# Mutating a minibinder against ribosomal protein bS16

The target is bS16, a protein of the small subunit of the bacterial ribosome.

Target sequence: MVKIRLRRMGAKKRPFYRIVVADARSPRDGRFIEEVGYYNPMGSKDVKIDSEKAKKWLSTGAQPTEVVKSLFKKNGIME

Starting minibinder, 81 residues: GEHYGGGDDEDYEEAIDLLEENASNPKQAASAIASKVKEIGDPFAITVIVNIAILLKDNNPKYAPVVEELIKKRDALFAAQ

Folding the sequences together gives this model.
Amino acid sequence: MVKIRLRRMGAKKRPFYRIVVADARSPRDGRFIEEVGYYNPMGSKDVKIDSEKAKKWLSTGAQPTEVVKSLFKKNGIME
Amino acid sequence: GEHYGGGDDEDYEEAIDLLEENASNPKQAASAIASKVKEIGDPFAITVIVNIAILLKDNNPKYAPVVEELIKKRDALFAAQ
């Protein structure tokens, strides 16, 4: 199963997340298929999503986690 | 294989999983999340999780009780310092 999930950047960075497409069986810190955006949960709470990539993966049946789904809805990617 | 290097990345991901999977048990979820956050050791880790929980609540009101419990945990951790 292909999922769209948050992946935290390295330990020396502020909590800053990549939004990645990955096989659900892959380790969270392992390989991913494609990056489709980023999310910073601190400060100005920046979010950037590549809408074309995100919608393409959704159309193929990729399953966003609840956090990613919330980001997608808030940013016009879903519904 | 086990995660190598920055071990706190997995702890953040586990805290998010606990949040997403346990919204119906807000006190229990908040306690498990607070324990996971303590393992990270970063004083801002709980705030990261609170902000993510608020994002979930903004889209799905079922997360409102766990957001309230997490804010209590954050405030308690801050007061203990």
């Amino acid at each position: 199963m292909v999922k769209i999930r948050l992946r935290r950047m390295g330990a020396k960075k502020r909590p800053f997340y990549r939004i990645v497409v990955a096989d659900a069986r892959s380790p969270r810190d392992g390989r991913f298929i494609e990056e489709v955006g980023y999310y910073n949960p601190m400060g100005s709470k920046d979010v950037k999503i590549d809408s074309e990539k995100a919608k393409k993966w959704l159309s193929t049946g990729a399953q966003p986690t609840e956090v990613v789904k919330s980001l997608f809805k808030k940013n016009g990617i879903m519904e | 294989g086990e995660h190598y290097g920055g071990g706190d990345d997995e702890d953040y991901e586990e805290a998010i999983d606990l949040l997403e999977e346990n919204a119906s048990n807000p006190k229990q979820a908040a306690s498990a999340i607070a324990s996971k956050v303590k393992e990270i050791g970063d004083p801002f880790a709980i705030t990261v999780i609170v902000n993510i929980a608020i994002l979930l609540k903004d889209n799905n009101p079922k997360y409102a009780p766990v957001v309230e419990e997490l804010i209590k945990k954050r405030d308690a951790l801050f007061a203990a310092q």

The site on the target combines basic side chains (Arg8, Arg28), a largely nonpolar patch (Pro15, Tyr17, Tyr39, Pro41, Met42) and a helix bearing Glu66, Val67, Ser70, Leu71, Lys73 and Lys74. The binder meets it mainly with helices 1 and 3.

All structures, and every verdict on whether a mutation strengthens, weakens or maintains binding, are computed rather than measured. Each variant is made from, and compared with, the best design so far, called the parent sequence.

## 1. H3E

H3E, in the binder's N-terminal loop, is predicted to leave the stability of the complex about the same. Neither histidine nor glutamate makes a lasting contact with the target, so the added charge has no steady partner. His3 stays.

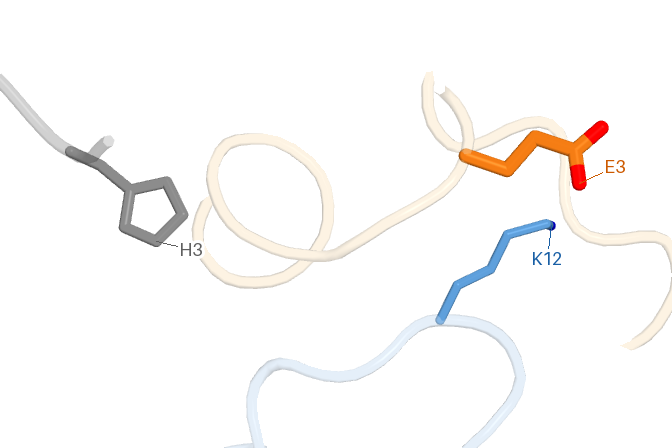
H3E near target Lys12, with the old binder laid onto the new pose, the old side chain in gray, the new one in orange and the target residue in blue. In every panel, a dashed line is a polar contact in that particular model; the text goes by what most predictions agree on, which may be fewer bonds.

## 2. N59T

N59T, in helix 3, is predicted to stabilize the complex. Asn59 rests against target Ser70 and Lys73. Threonine keeps those contacts, adds a hydrogen bond to Ser70 and reaches target Lys74, which binder Leu55 now touches too. Its hydroxyl and methyl groups plausibly suit a serine flanked by the aliphatic stems of lysines. This variant becomes the parent sequence.

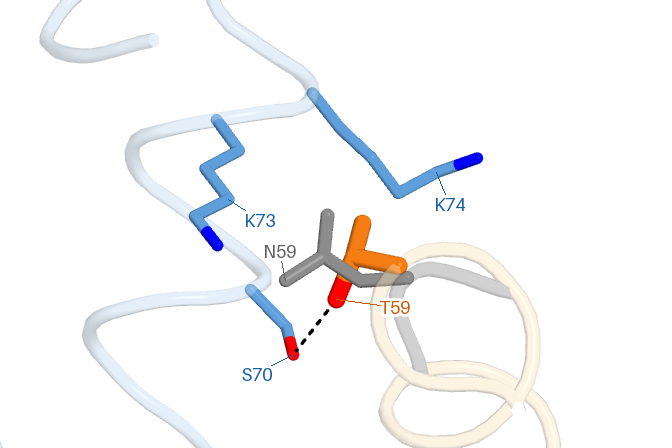
N59T with target Ser70, Lys73 and Lys74.

## 3. V48E

The calculation favors V48E, also in helix 3. Valine makes nonpolar contacts with target Pro15, Pro41 and Met42. Glutamate gives up Met42 but keeps the prolines, forms a salt bridge with target Arg8, and both touches and hydrogen-bonds to target Tyr17. Relative to the parent, binder Glu13 also gains packing against target Arg7 and Arg8 and a hydrogen bond to the Arg8 backbone.

Glutamate's methylene groups probably stand in for valine while its carboxylate reaches polar partners beside the patch. The parent sequence now carries N59T and V48E.

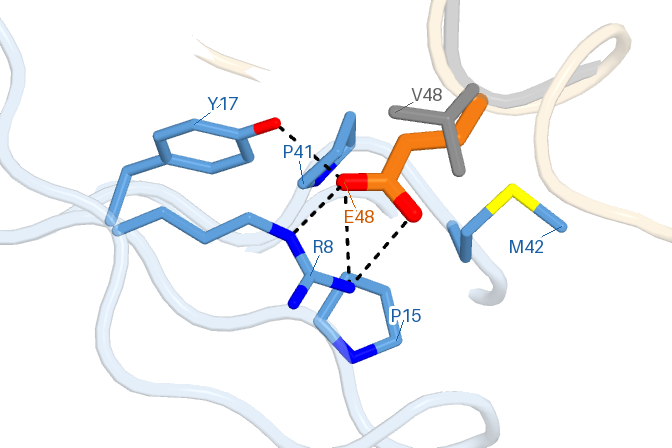
V48E with target Arg8, Pro15, Tyr17, Pro41 and Met42.

## 4. D9N

D9N, in helix 1, is neutral in the calculation. Asparagine still lies against target Arg8, but replaces aspartate's salt bridge with a hydrogen bond and also bonds to the backbone of target Gly10. Binder Ile40 and Asp42 pick up contacts with target Lys12 and Lys13, respectively. These gains may merely offset the lost charge pairing, and Asp9 is retained.

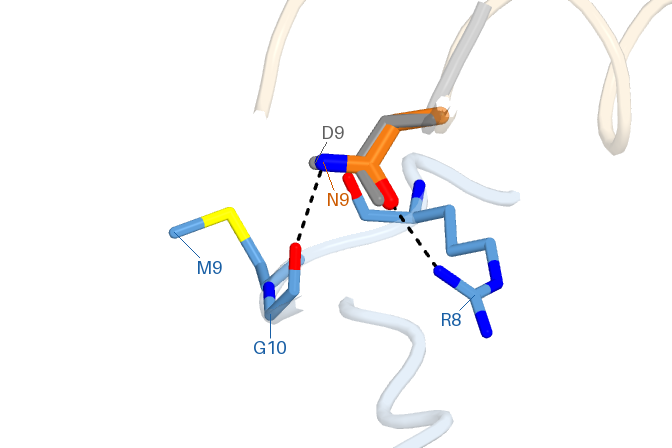
D9N with target Arg8, Met9 and Gly10.

## 5. D58E

Predicted stability is essentially unchanged by D58E in helix 3. Either acid forms a salt bridge with target Lys74, whose flexible side chain can presumably accommodate both lengths. The mutation is not carried forward.

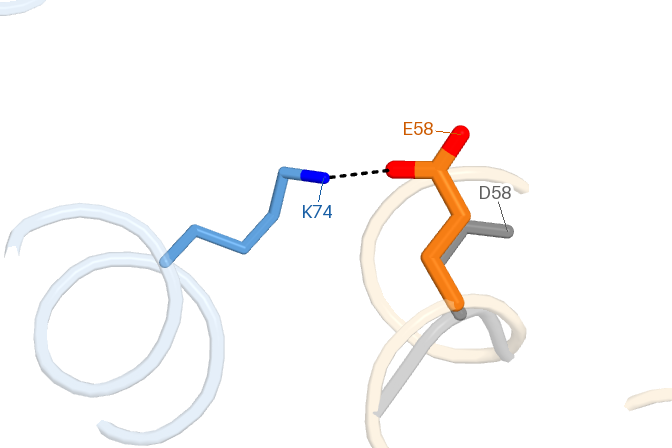
D58E beside target Lys74.

## 6. L55V

L55V, in helix 3, is neither favored nor disfavored by the calculation. Leucine touches target Tyr39, Ser70, Leu71 and Lys74, whereas the shorter valine reaches only Ser70 and Leu71. Binder Ile52 takes up contact with Tyr39, and binder Glu10 loses contact with target Arg28. A smaller aliphatic group appears tolerable here, but the parent keeps Leu55.

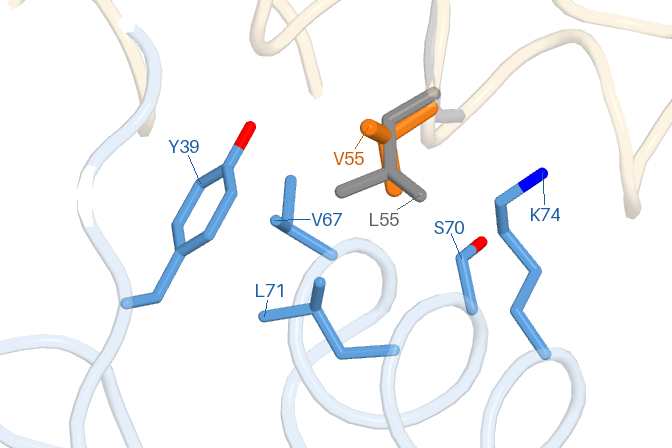
L55V with target Tyr39, Val67, Ser70, Leu71 and Lys74.

## 7. L55F

At the same position, L55F is predicted to destabilize the complex. Phenylalanine retains leucine's contacts with target Ser70, Leu71 and Lys74 but loses Tyr39. As in the valine variant, binder Ile52 gains Tyr39 and binder Glu10 loses target Arg28, so those shifts alone are unlikely to explain the penalty. Here binder Asn51 also parts from target Lys45, suggesting that the bulky ring disturbs the seating of helix 3. Leu55 stays.

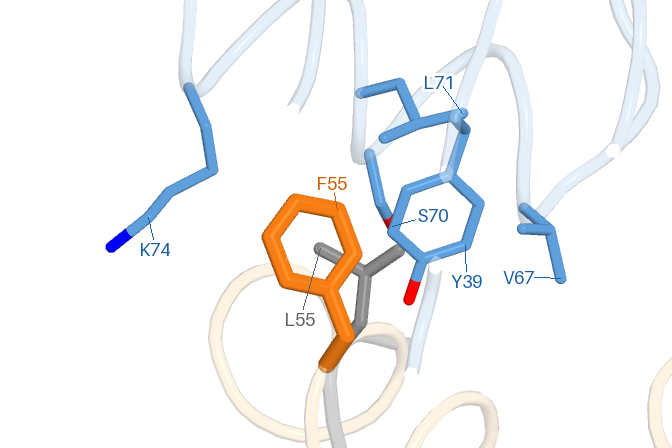
L55F with target Tyr39, Val67, Ser70, Leu71 and Lys74.

## 8. G5Q

G5Q, in the N-terminal loop, has no clear effect on predicted stability. Glycine has no persistent partner, while glutamine hydrogen-bonds to target Arg7 and the backbone of target Arg8. The cost of ordering a flexible loop and displacing water may cancel the benefit. The parent sequence is unchanged.

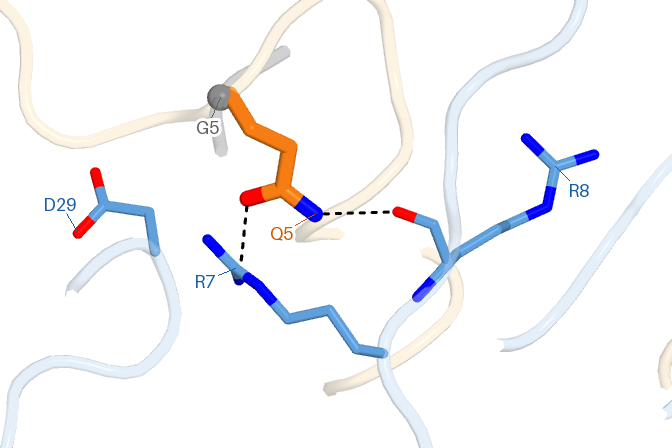
G5Q with target Arg7, Arg8 and Asp29.

## 9. Y4P

The calculation is indifferent to Y4P in the same loop. Neither tyrosine nor proline engages the target steadily. Binder Glu13 loses its salt bridge with target Arg28 at no evident cost, perhaps because binder Asp17 also pairs with that arginine. Tyr4 is kept.

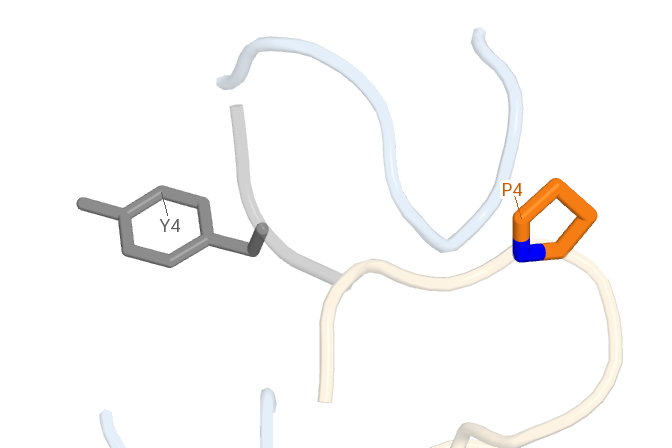
Y4P, with the old binder laid onto the new pose and no target residue near enough to draw.

## 10. E14D

E14D, in helix 1, leaves the modelled complex about as stable as before. Glutamate only grazes target Arg28, whereas aspartate forms a salt bridge with it. Since binder Glu13 and Asp17 already pair with Arg28, another acid may have little to add. The parent retains Glu14.

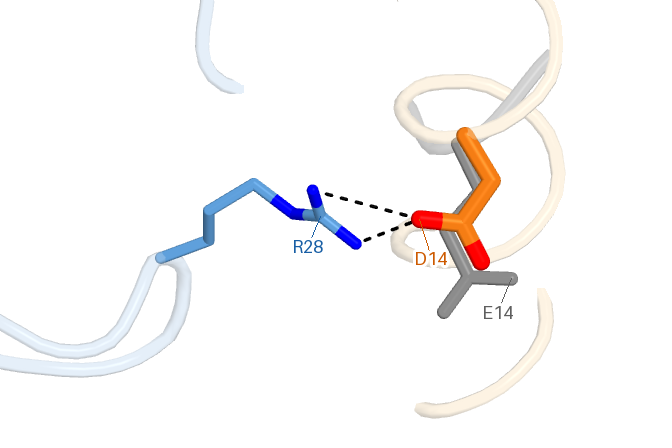
E14D beside target Arg28.

## 11. E20I

E20I, in helix 1, is predicted to destabilize the complex severely. Glu20 lies against target Glu66 and Val67 and hydrogen-bonds to their backbone. These residues sit at the start of a helix, where exposed amide groups typically welcome a carboxylate, and an isoleucine side chain cannot accept such bonds. The variant cannot be placed reliably on the target, so the loss of an anchor is an inference from the parent's contacts. Glu20 stays.

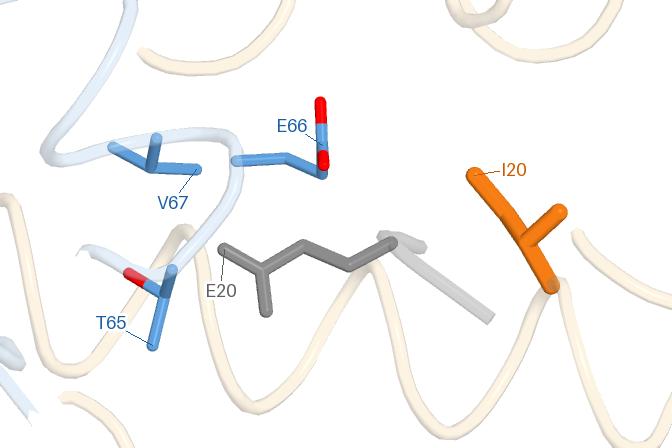
E20I with target Thr65, Glu66 and Val67, the variant laid onto the earlier design's pose.

## 12. E2W

E2W, near the N terminus, comes out neutral in the calculation. Like the glutamate it replaces, tryptophan finds no settled place on the target, so its large nonpolar surface apparently goes unused. The mutation is dropped.

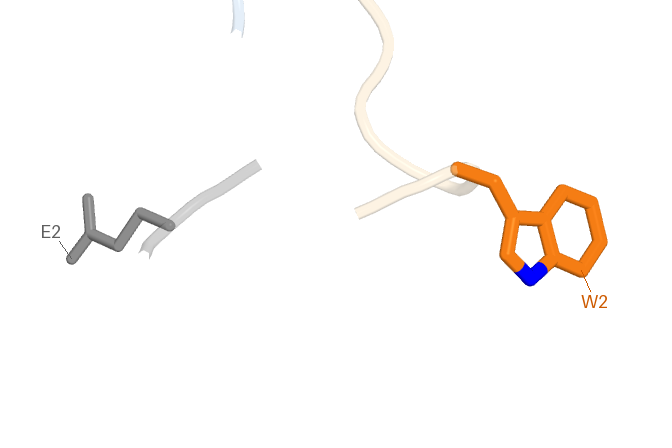
E2W, with the old binder laid onto the new pose and no target residue within drawing range.

## 13. E48K

The calculation strongly disfavors E48K in helix 3. Glutamate's salt bridge with target Arg8 gives way to a positive charge close to that arginine. Lysine lies against target Pro41 and Met42, without the contacts to Pro15 and Tyr17. Binder Phe44 gains Met42, but binder Glu13 loses its hold on target Arg7 and Arg8. Charge repulsion likely compounds the lost interactions, and Glu48 is retained.

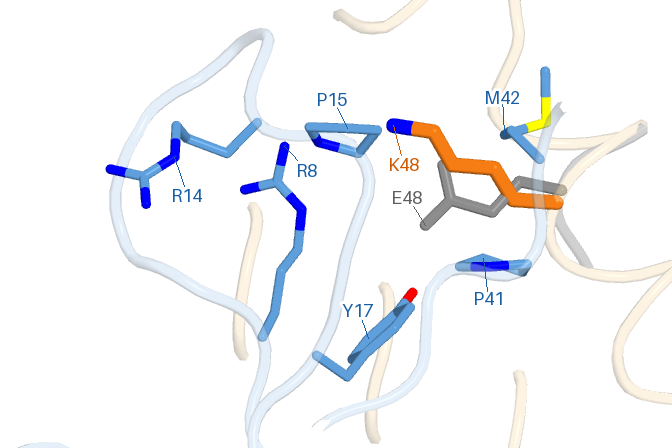
E48K with target Arg8, Arg14, Pro15, Tyr17, Pro41 and Met42.

## 14. E48D

E48D shortens the same side chain and is predicted to destabilize the complex greatly. Aspartate preserves the salt bridge with target Arg8 and the hydrogen bond and packing with target Tyr17, but no longer touches Pro15 or Pro41. Elsewhere, binder Asp9 gains a hydrogen bond to the backbone of target Gly10, and binder Glu10 leaves target Arg28.

Charge alone is evidently insufficient. Glutamate's extra methylene probably lets it cover the prolines while reaching its polar partners comfortably. The parent keeps Glu48.

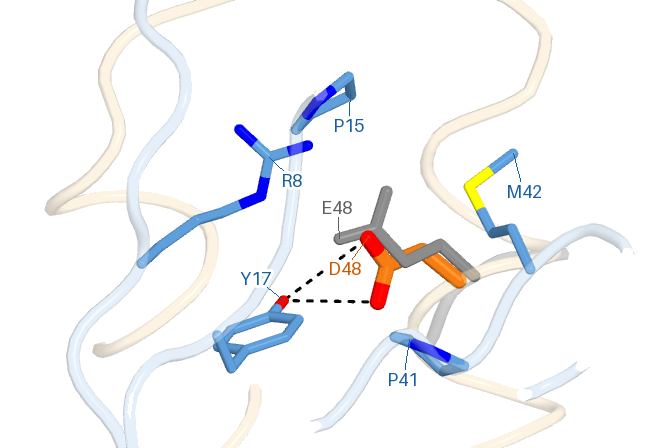
E48D with target Arg8, Pro15, Tyr17, Pro41 and Met42.

## 15. N60E

N60E, in the loop after helix 3, makes little difference to predicted stability. Asparagine hydrogen-bonds to target Glu66. Glutamate instead puts a like charge beside that residue while forming a salt bridge with target Lys73, and the backbone of binder Ile40 gains a hydrogen bond to target Lys12. Attraction and repulsion may roughly balance. Asn60 stays.

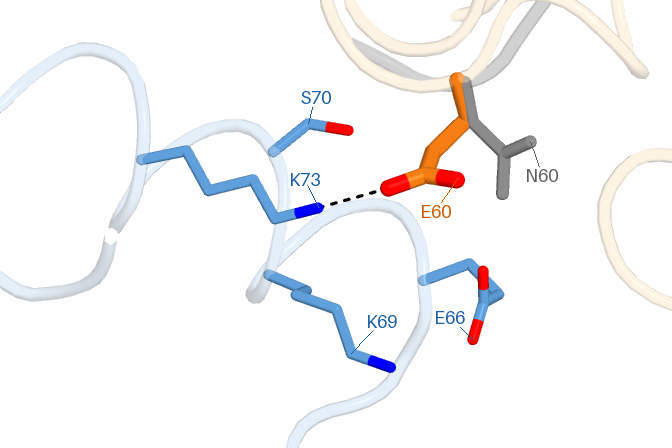
N60E with target Glu66, Lys69, Ser70 and Lys73.

## 16. H3Q

H3Q, in the N-terminal loop, is predicted neither to stabilize nor to destabilize the complex. Glutamine, like histidine and the earlier glutamate, has no consistent target partner, which suggests that this position contributes little. The parent sequence stands.

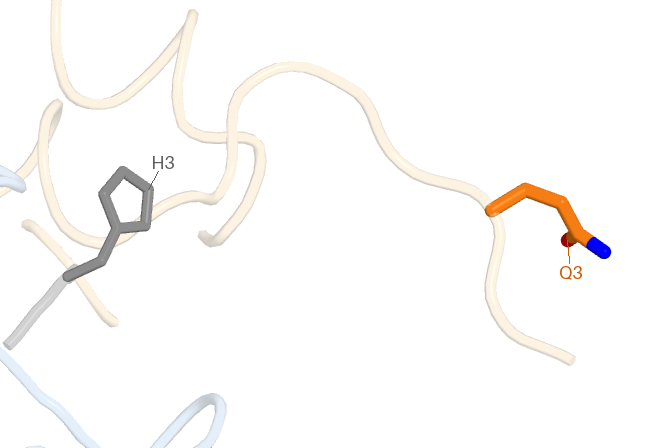
H3Q, with the old binder laid onto the new pose and no target residue close enough to show.

## 17. E48M

E48M, in helix 3, is disfavored by the calculation. Methionine keeps glutamate's packing against target Pro15, Tyr17 and Pro41 and adds Met42, but lacks the salt bridge to Arg8 and the hydrogen bond to Tyr17. Binder Asp9 stops packing against Arg8, and binder Glu13 loses target Arg7 and its bond to the Arg8 backbone.

The penalty is milder than with aspartate or lysine, suggesting that packing supplies a real share of this position's value and polar bonds the rest. Glu48 is kept.

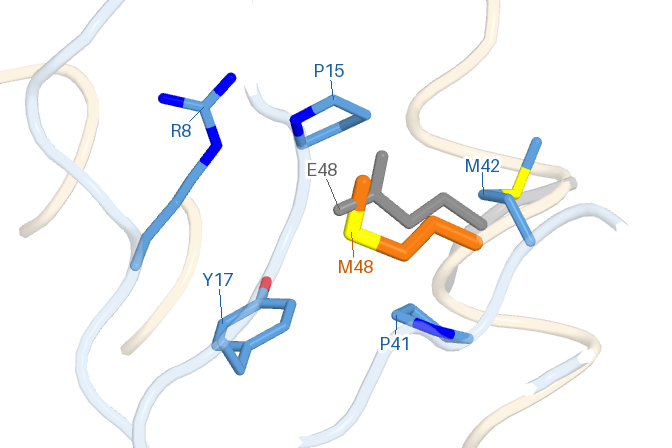
E48M with target Arg8, Pro15, Tyr17, Pro41 and Met42.

## The resulting design

The best design overall carries N59T and V48E. The calculation favors it far above the starting sequence, and its interface is predicted with confidence.

Final sequence: GEHYGGGDDEDYEEAIDLLEENASNPKQAASAIASKVKEIGDPFAITEIVNIAILLKDTNPKYAPVVEELIKKRDALFAAQ

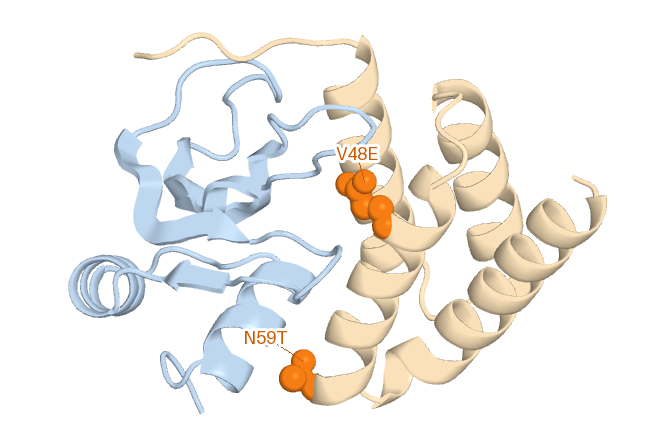
The whole final complex, with the target in pale blue, the binder in pale orange and the side chains changed by V48E and N59T as orange spheres.

## What this target wants from a binder

The predictions favor glutamates at binder positions 20 and 48. Glu20 accepts backbone hydrogen bonds from target Glu66 and Val67, although only isoleucine is tested in its place. Glu48 appears to need both charge and length, pairing with target Arg8 and Tyr17 while covering Pro15 and Pro41. Valine and methionine are less favorable there, and aspartate and lysine much less so.

Facing the target helix, the predictions favor threonine over asparagine at binder position 59, where it bonds to target Ser70, and an aliphatic leucine or valine at position 55. Binder Ile16, Ile52 and Leu56 supply further nonpolar packing, and Glu13 and Asp17 pair with target Arg28, but no variant mutates them.

The changes to avoid, according to the predictions, are a nonpolar replacement such as isoleucine at position 20, a shorter, uncharged or positive side chain at 48, and a bulky ring at 55. Mutations in the N-terminal loop and extra salt bridges at positions 14 and 60 bring no clear computed gain. Both favored mutations instead add polar bonds from side chains that already rest against the target.